The target was 6-carboxy-5,6,7,8-tetrahydropterin synthase from a Verrucomicrobiota bacterium.

Target sequence: MFEISVKTHFSGAHFLAGYPGVCANLHGHNWEVEVFLRGRTTDSVGMLVDFRQAKTAIHETVDALDHKELNALAMFARENPSSENLARYLFRALSKRLNSRRVKVYRVWVSESPGTSATYWNGVPG

Starting nanobody, numbered sequentially along the chain: QVQLQESGGGLVQAGGSLRLSCAASGRTSSTNYYGWFRQAPGKEREFVAAVVWSGGNTYYADSVKGRFTISRDNAKNTVFLQMNSLKPEDTAVYYCAGLVLFGMPDKEEFYDYWGKGTQVTVSS

All structures and effects described here were predicted by computation, and none was measured in an experiment.

## Round 1: position 33

The change p.Tyr33Arg, in the binder's CDR1, ranked far worse than the starting design, which remained the template. Tyr33 had rested against the target's Phe15 and Glu69 and hydrogen-bonded to the glutamate. The variant could not be placed reliably on the target, so there were no new contacts to explain the result.

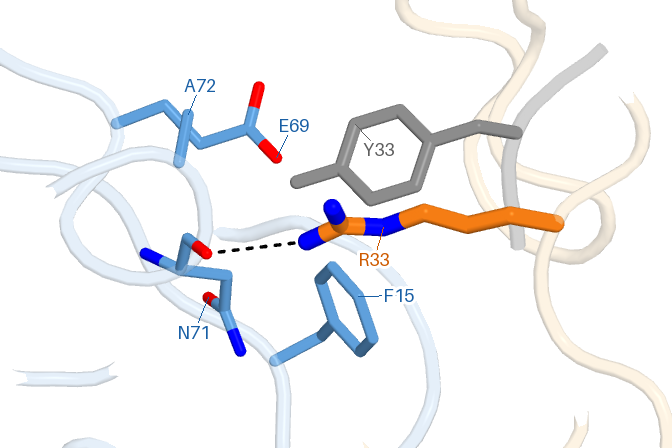
The change p.Tyr33Arg near Phe15, Glu69, Asn71 and Ala72, with the old side chain in gray, the new one in orange and target residues in blue. Throughout, dashed lines are the polar contacts of just the one model drawn; only those that persist from model to model count as bonds in the text.

## Round 2: position 110

In CDR3, p.Phe110Leu brought a large predicted loss and was dropped. The phenylalanine had lain against the target's Ala77, and with leucine no dependable binding arrangement emerged. Leucine is also hydrophobic, but it may have been a poor substitute for a broad, flat ring.

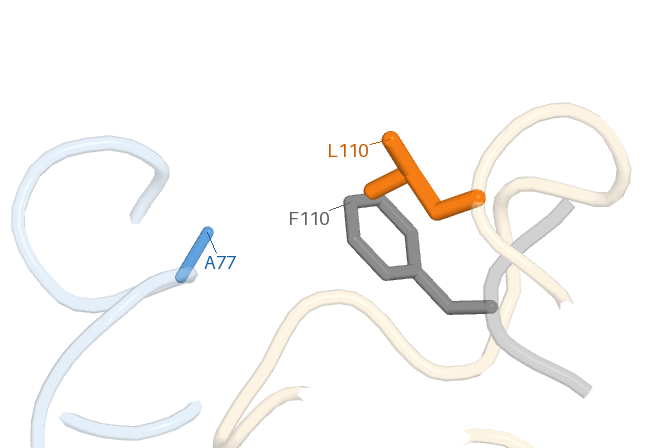
Binder change p.Phe110Leu beside the target's Ala77.

## Round 3: position 52

With p.Val52Leu in CDR2, the ranking hardly moved and the template stood. Valine had touched the target's Leu26, and the longer leucine also reached Phe15, while the binder's Phe110 picked up target Arg78. However, binder Ser54 lost its hold on target Asn25 and Leu26, so the gains and losses may have cancelled.

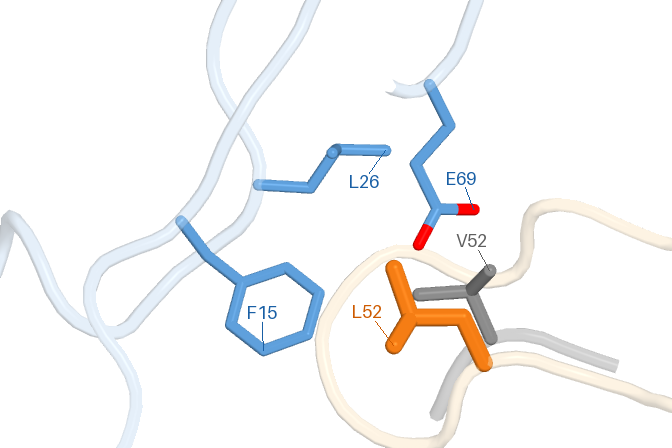
Binder change p.Val52Leu with the target's Phe15, Leu26 and Glu69.

## Round 4: position 57

The CDR2 change p.Asn57Phe was predicted to improve binding and entered the template. Asparagine had met only the target's Leu26, whereas phenylalanine extended to Lys68 and Glu69 as well. Even charged residues have nonpolar carbon stems, and the ring probably profited from covering these along with the leucine. Elsewhere, binder Phe110 gained contact with target Arg78.

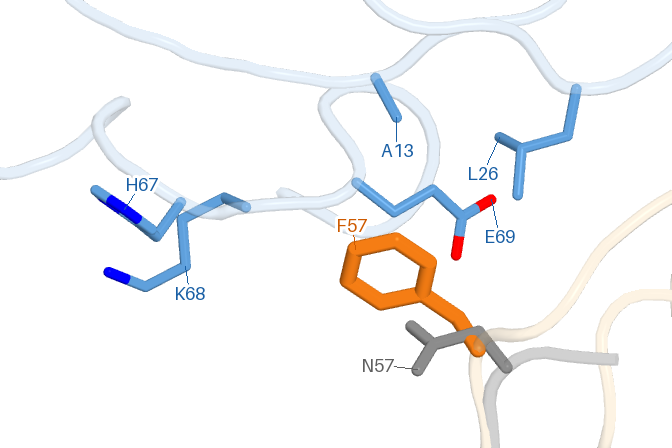
Binder change p.Asn57Phe with the target's Ala13, Leu26, His67, Lys68 and Glu69.

## Round 5: position 105

The predicted effect of p.Pro105Met in CDR3 was strongly negative, and proline stayed. It had sat against Ala72 in a target helix, but the methionine variant had no trustworthy position on the target. Proline restricts its own backbone, so replacing it may have loosened a useful loop shape.

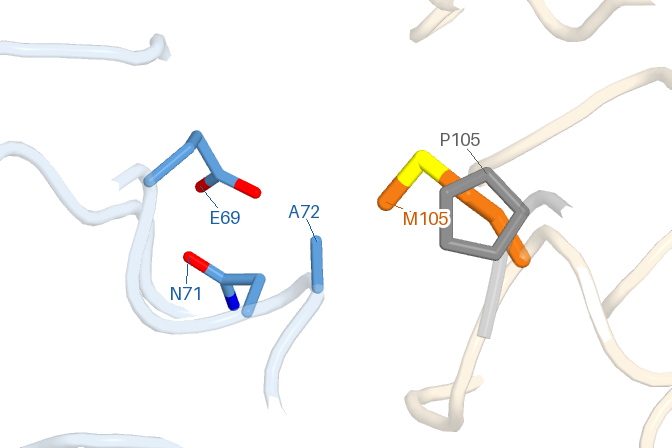
Binder change p.Pro105Met near the target's Glu69, Asn71 and Ala72.

## Round 6: position 54

Introducing p.Ser54Asp into CDR2 was predicted to impair binding severely, and the template was kept. Serine had nestled against the target's Asn25 and hydrogen-bonded to the backbone of Leu26. The variant's placement was too uncertain to read contacts from. Aspartate is larger, charged and unable to donate a side-chain hydrogen bond, any of which could have mattered so close to the target's backbone.

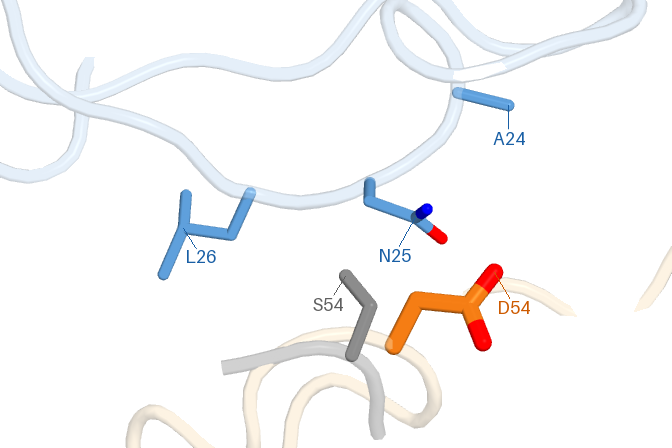
Binder change p.Ser54Asp beside the target's Ala24, Asn25 and Leu26.

## Round 7: position 33

Tried on the template carrying Phe57, p.Tyr33Arg ranked better and was carried forward. Tyrosine's hydrogen bond to the target's Glu69 and its packing against Phe15 and Glu69 gave way to a salt bridge with Glu69. Pairing opposite charges plausibly supplied the gain.

The same change had ranked far worse in round 1, when the binder differed only in having Asn57. Phe57 may have steadied the interface enough for arginine to find its partner, although the contacts did not establish this.

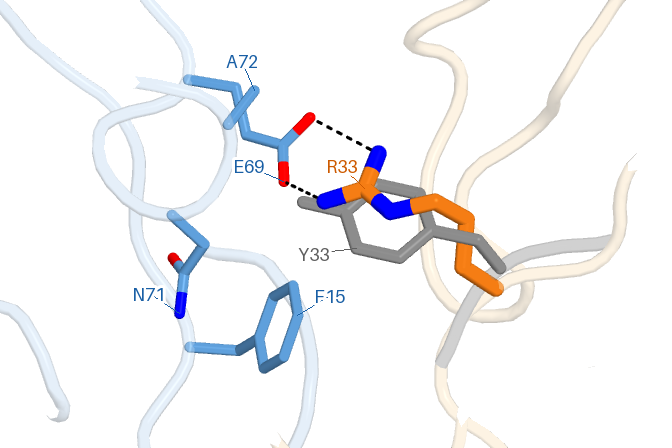
Binder change p.Tyr33Arg with the target's Phe15, Glu69, Asn71 and Ala72.

## Round 8: position 32

A predicted gain followed p.Asn32Val in CDR1, and this variant became the template. Both side chains touched the target's Phe15, but nonpolar valine was presumably the better match for an aromatic ring. Next door, binder Arg33 added a hydrogen bond to the backbone of target Asn71 and contact with Ala72, so part of the benefit may have been indirect.

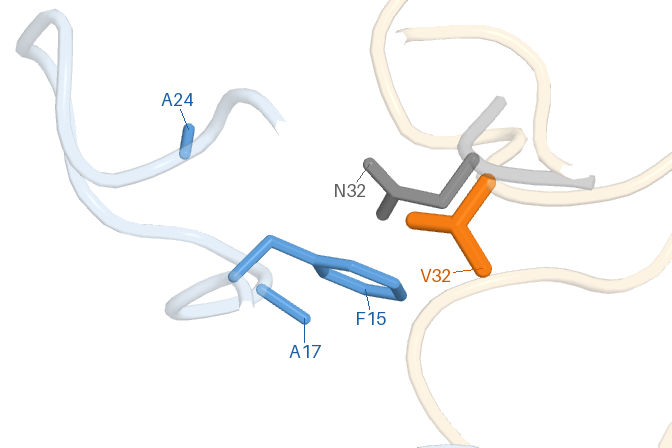
Binder change p.Asn32Val near the target's Phe15, Ala17 and Ala24.

## Round 9: position 102

The CDR3 change p.Phe102Arg ranked worse and was set aside. Phenylalanine had spanned the target's Ala17, Arg78, Glu79 and Asn80. Arginine kept Arg78 and Glu79 and added Ala77, but gave up Ala17 and Asn80 without forming a salt bridge to Glu79. Binder Arg33 also lost its bond to target Asn71. The ring seemed better shaped to bridge these target loops.

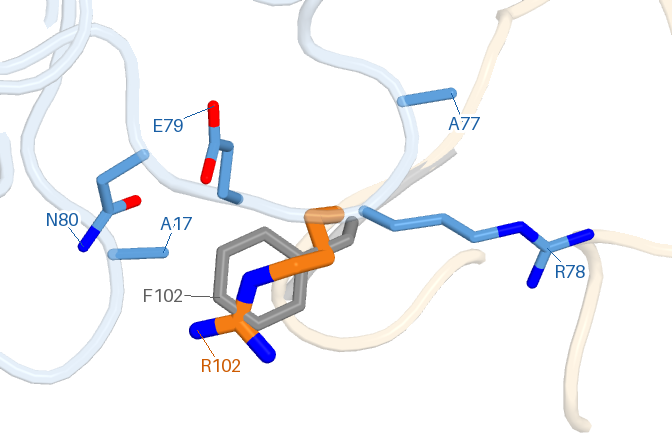
Binder change p.Phe102Arg with the target's Ala17, Ala77, Arg78, Glu79 and Asn80.

## Round 10: position 52

For p.Val52Ala the predicted effect was negative, so valine remained. In this template it lay against both Phe15 and Leu26 of the target, whereas alanine merely grazed Glu69. Binder Arg33 also let go of target Asn71 and Ala72. A lone methyl group was probably too small to fill the space.

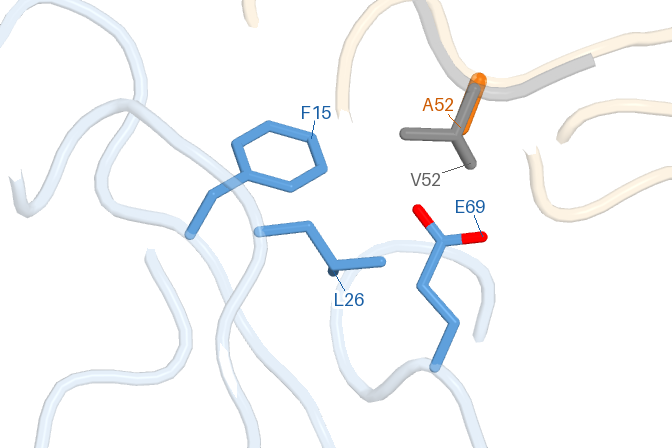
Binder change p.Val52Ala with the target's Phe15, Leu26 and Glu69.

## Round 11: position 52

The change p.Val52Thr was predicted to be roughly neutral and was not adopted. Threonine traded valine's contacts with the target's Phe15 and Leu26 for packing and a hydrogen bond with Glu69. It resembles valine in size and branching, and its hydroxyl apparently made up for the lost hydrophobic contact.

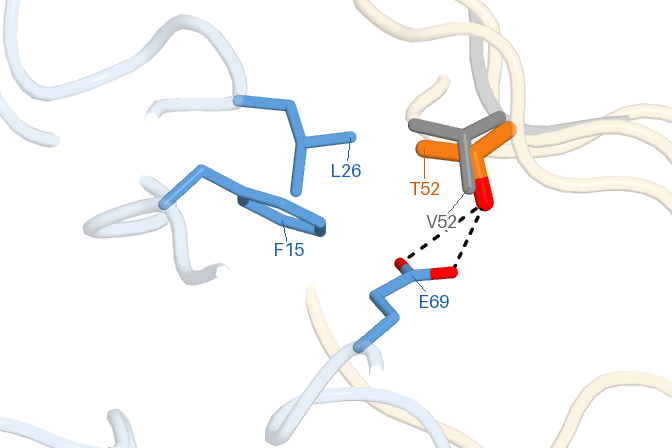
Binder change p.Val52Thr with the target's Phe15, Leu26 and Glu69.

## Round 12: position 103

A large predicted loss came with p.Gly103Ile in CDR3, leaving the template as it was. Glycine had formed a backbone-to-backbone hydrogen bond with the target's Ala77, and no credible complex was obtained with isoleucine. A bulky, branched side chain could have blocked that close approach or disfavored the backbone angles it required.

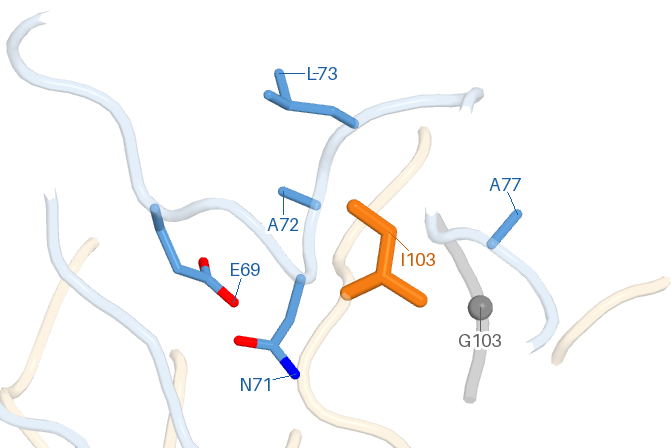
Binder change p.Gly103Ile, laid onto the template's pose, near the target's Glu69, Asn71, Ala72, Leu73 and Ala77.

## Round 13: position 110

The change p.Phe110Asp was predicted to impair binding and was discarded. The ring had covered the target's Ala77 and Arg78, but aspartate made no lasting contact with the target. Its short side chain apparently gave up the packing without exploiting the arginine's opposite charge.

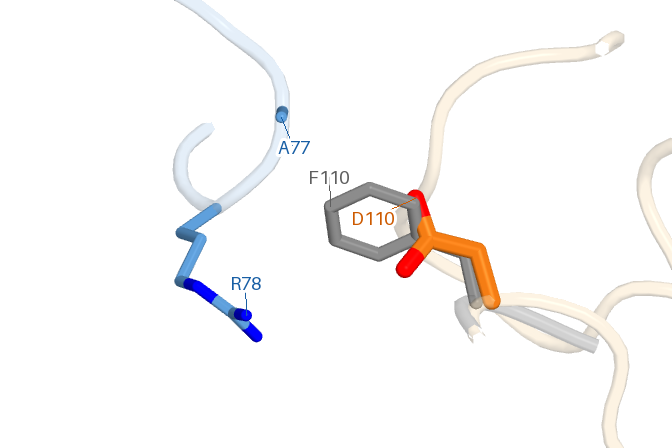
Binder change p.Phe110Asp beside the target's Ala77 and Arg78.

## Round 14: position 110

On the current template, p.Phe110Leu ranked far worse, and phenylalanine was retained. As in round 2, the variant could not be positioned with confidence, whereas the ring had rested on the target's Ala77 and now Arg78 too. Together with round 13, this suggested a need for the ring itself, though the contacts did not explain why leucine fared worse than aspartate.

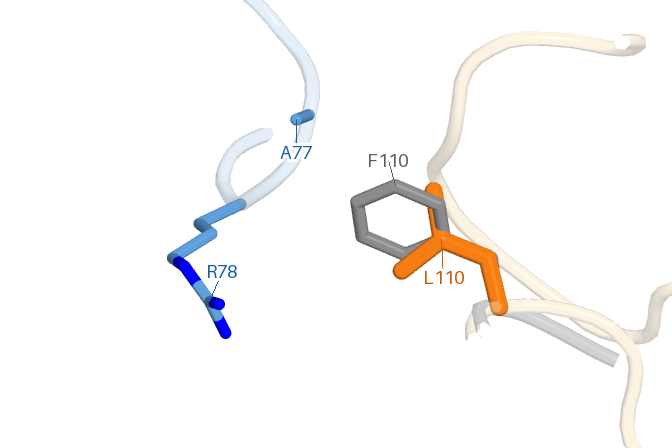
Binder change p.Phe110Leu beside the target's Ala77 and Arg78.

## Round 15: position 59

In CDR2, p.Tyr59Arg produced a predicted loss and was not kept. Tyrosine had hydrogen-bonded to the target's Glu69 and leaned on Ala72. Arginine only brushed Ala72, and binder Arg33 lost its bond to target Asn71. With Glu69 already paired to Arg33, another positive charge may have had little to offer.

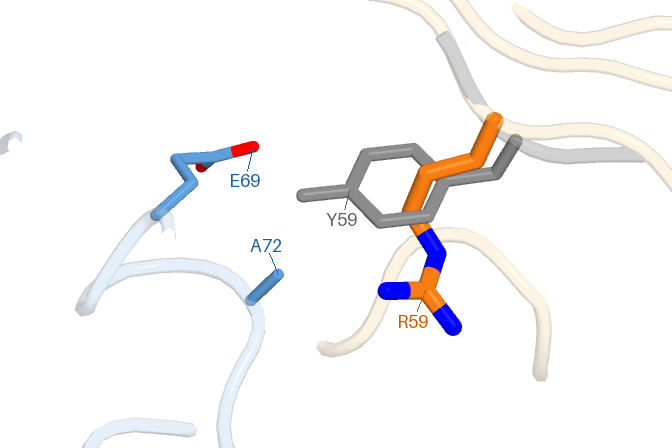
Binder change p.Tyr59Arg with the target's Glu69 and Ala72.

## Round 16: position 32

The variant with p.Val32Tyr ranked worse, so valine stayed. Tyrosine kept valine's contact with the target's Phe15, reached Ala17 and Ala24, and hydrogen-bonded to the backbone of Gly18. Meanwhile, binder Arg33 lost target Asn71 and Ala72, and binder Val52 lost target Phe15. The larger residue seemed to win its contacts at the expense of others.

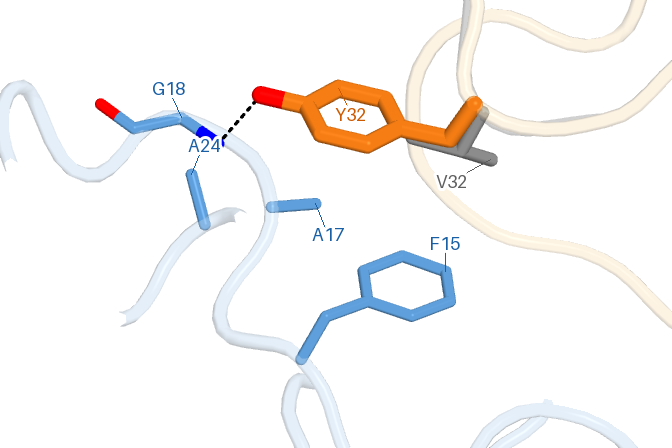
Binder change p.Val32Tyr with the target's Phe15, Ala17, Gly18 and Ala24.

## Round 17: position 105

The predicted effect of p.Pro105Tyr was negative, and the template was unchanged. Tyrosine still touched the target's Ala72, as proline had, but the binder's Arg33 and Tyr59 both lost that residue, and Arg33 lost its bond to target Asn71. Like the methionine result, this suggested that compact, rigid proline suited this crowded spot better than a large side chain.

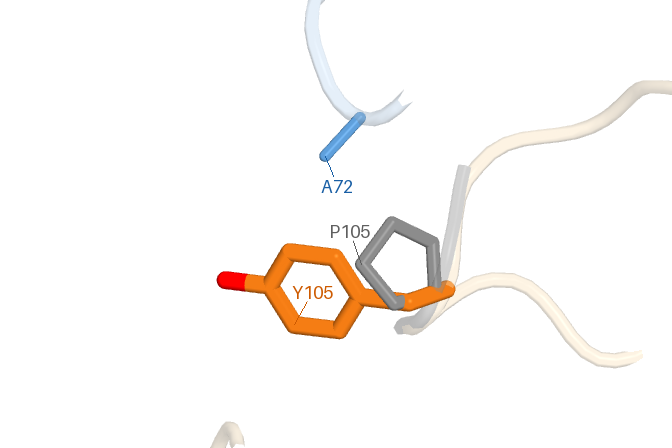
Binder change p.Pro105Tyr beside the target's Ala72.

## Round 18: position 102

With p.Phe102Val came a predicted loss, and the change was left out. Like arginine in round 9, valine touched the target's Ala77, Arg78 and Glu79 but missed Ala17 and Asn80, which phenylalanine had reached. Binder Arg33 again lost target Asn71, along with Ala72. Hydrophobicity alone was apparently insufficient without the ring's breadth.

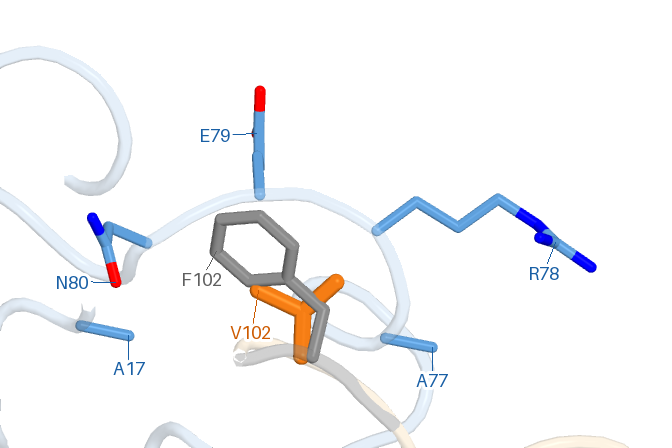
Binder change p.Phe102Val with the target's Ala17, Ala77, Arg78, Glu79 and Asn80.

## The resulting design

The best design was the template from round 8, carrying p.Asn32Val + p.Tyr33Arg + p.Asn57Phe. It ranked far better than the start, and its interface was predicted with confidence.

Final sequence: QVQLQESGGGLVQAGGSLRLSCAASGRTSSTVRYGWFRQAPGKEREFVAAVVWSGGFTYYADSVKGRFTISRDNAKNTVFLQMNSLKPEDTAVYYCAGLVLFGMPDKEEFYDYWGKGTQVTVSS

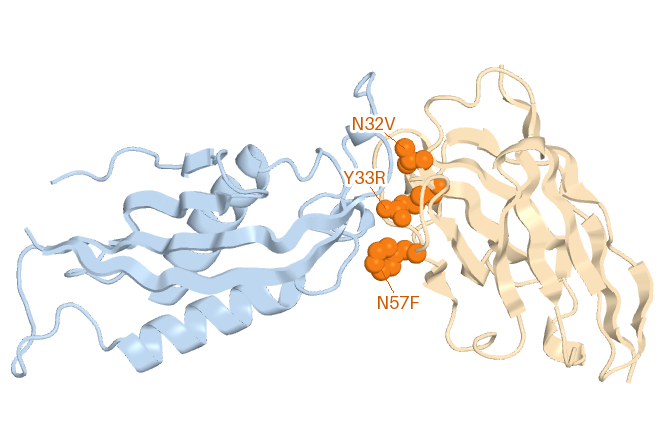
The whole final complex, with the target in pale blue, the binder in pale orange and the side chains that differ from the start as orange spheres.

## What the predictions favored

Around the target's Phe15 and Leu26, the predictions favored a compact nonpolar valine at binder position 32 and an aromatic ring at 57. Position 52 needed moderate bulk: leucine and threonine each matched valine where tried, but alanine fell short. Serine at 54, bonded to the target's backbone, was preferred to aspartate.

The target's Glu69 was best served by the binder's hydrogen-bonding Tyr59 and a salt bridge from Arg33, though that arginine was favored only with Phe57 present. In CDR3, the predictions favored phenylalanines at 102 and 110 against the target's loop from Ala77 to Asn80, glycine at 103 for the backbone bond, and proline at 105 against target Ala72.

The changes to avoid were smaller or charged replacements for those CDR3 rings, arginine at 59, and bulk at 32, 103 or 105. Many predicted losses also broke the bond from binder Arg33 to target Asn71, so new contacts were best judged alongside what they disturbed elsewhere.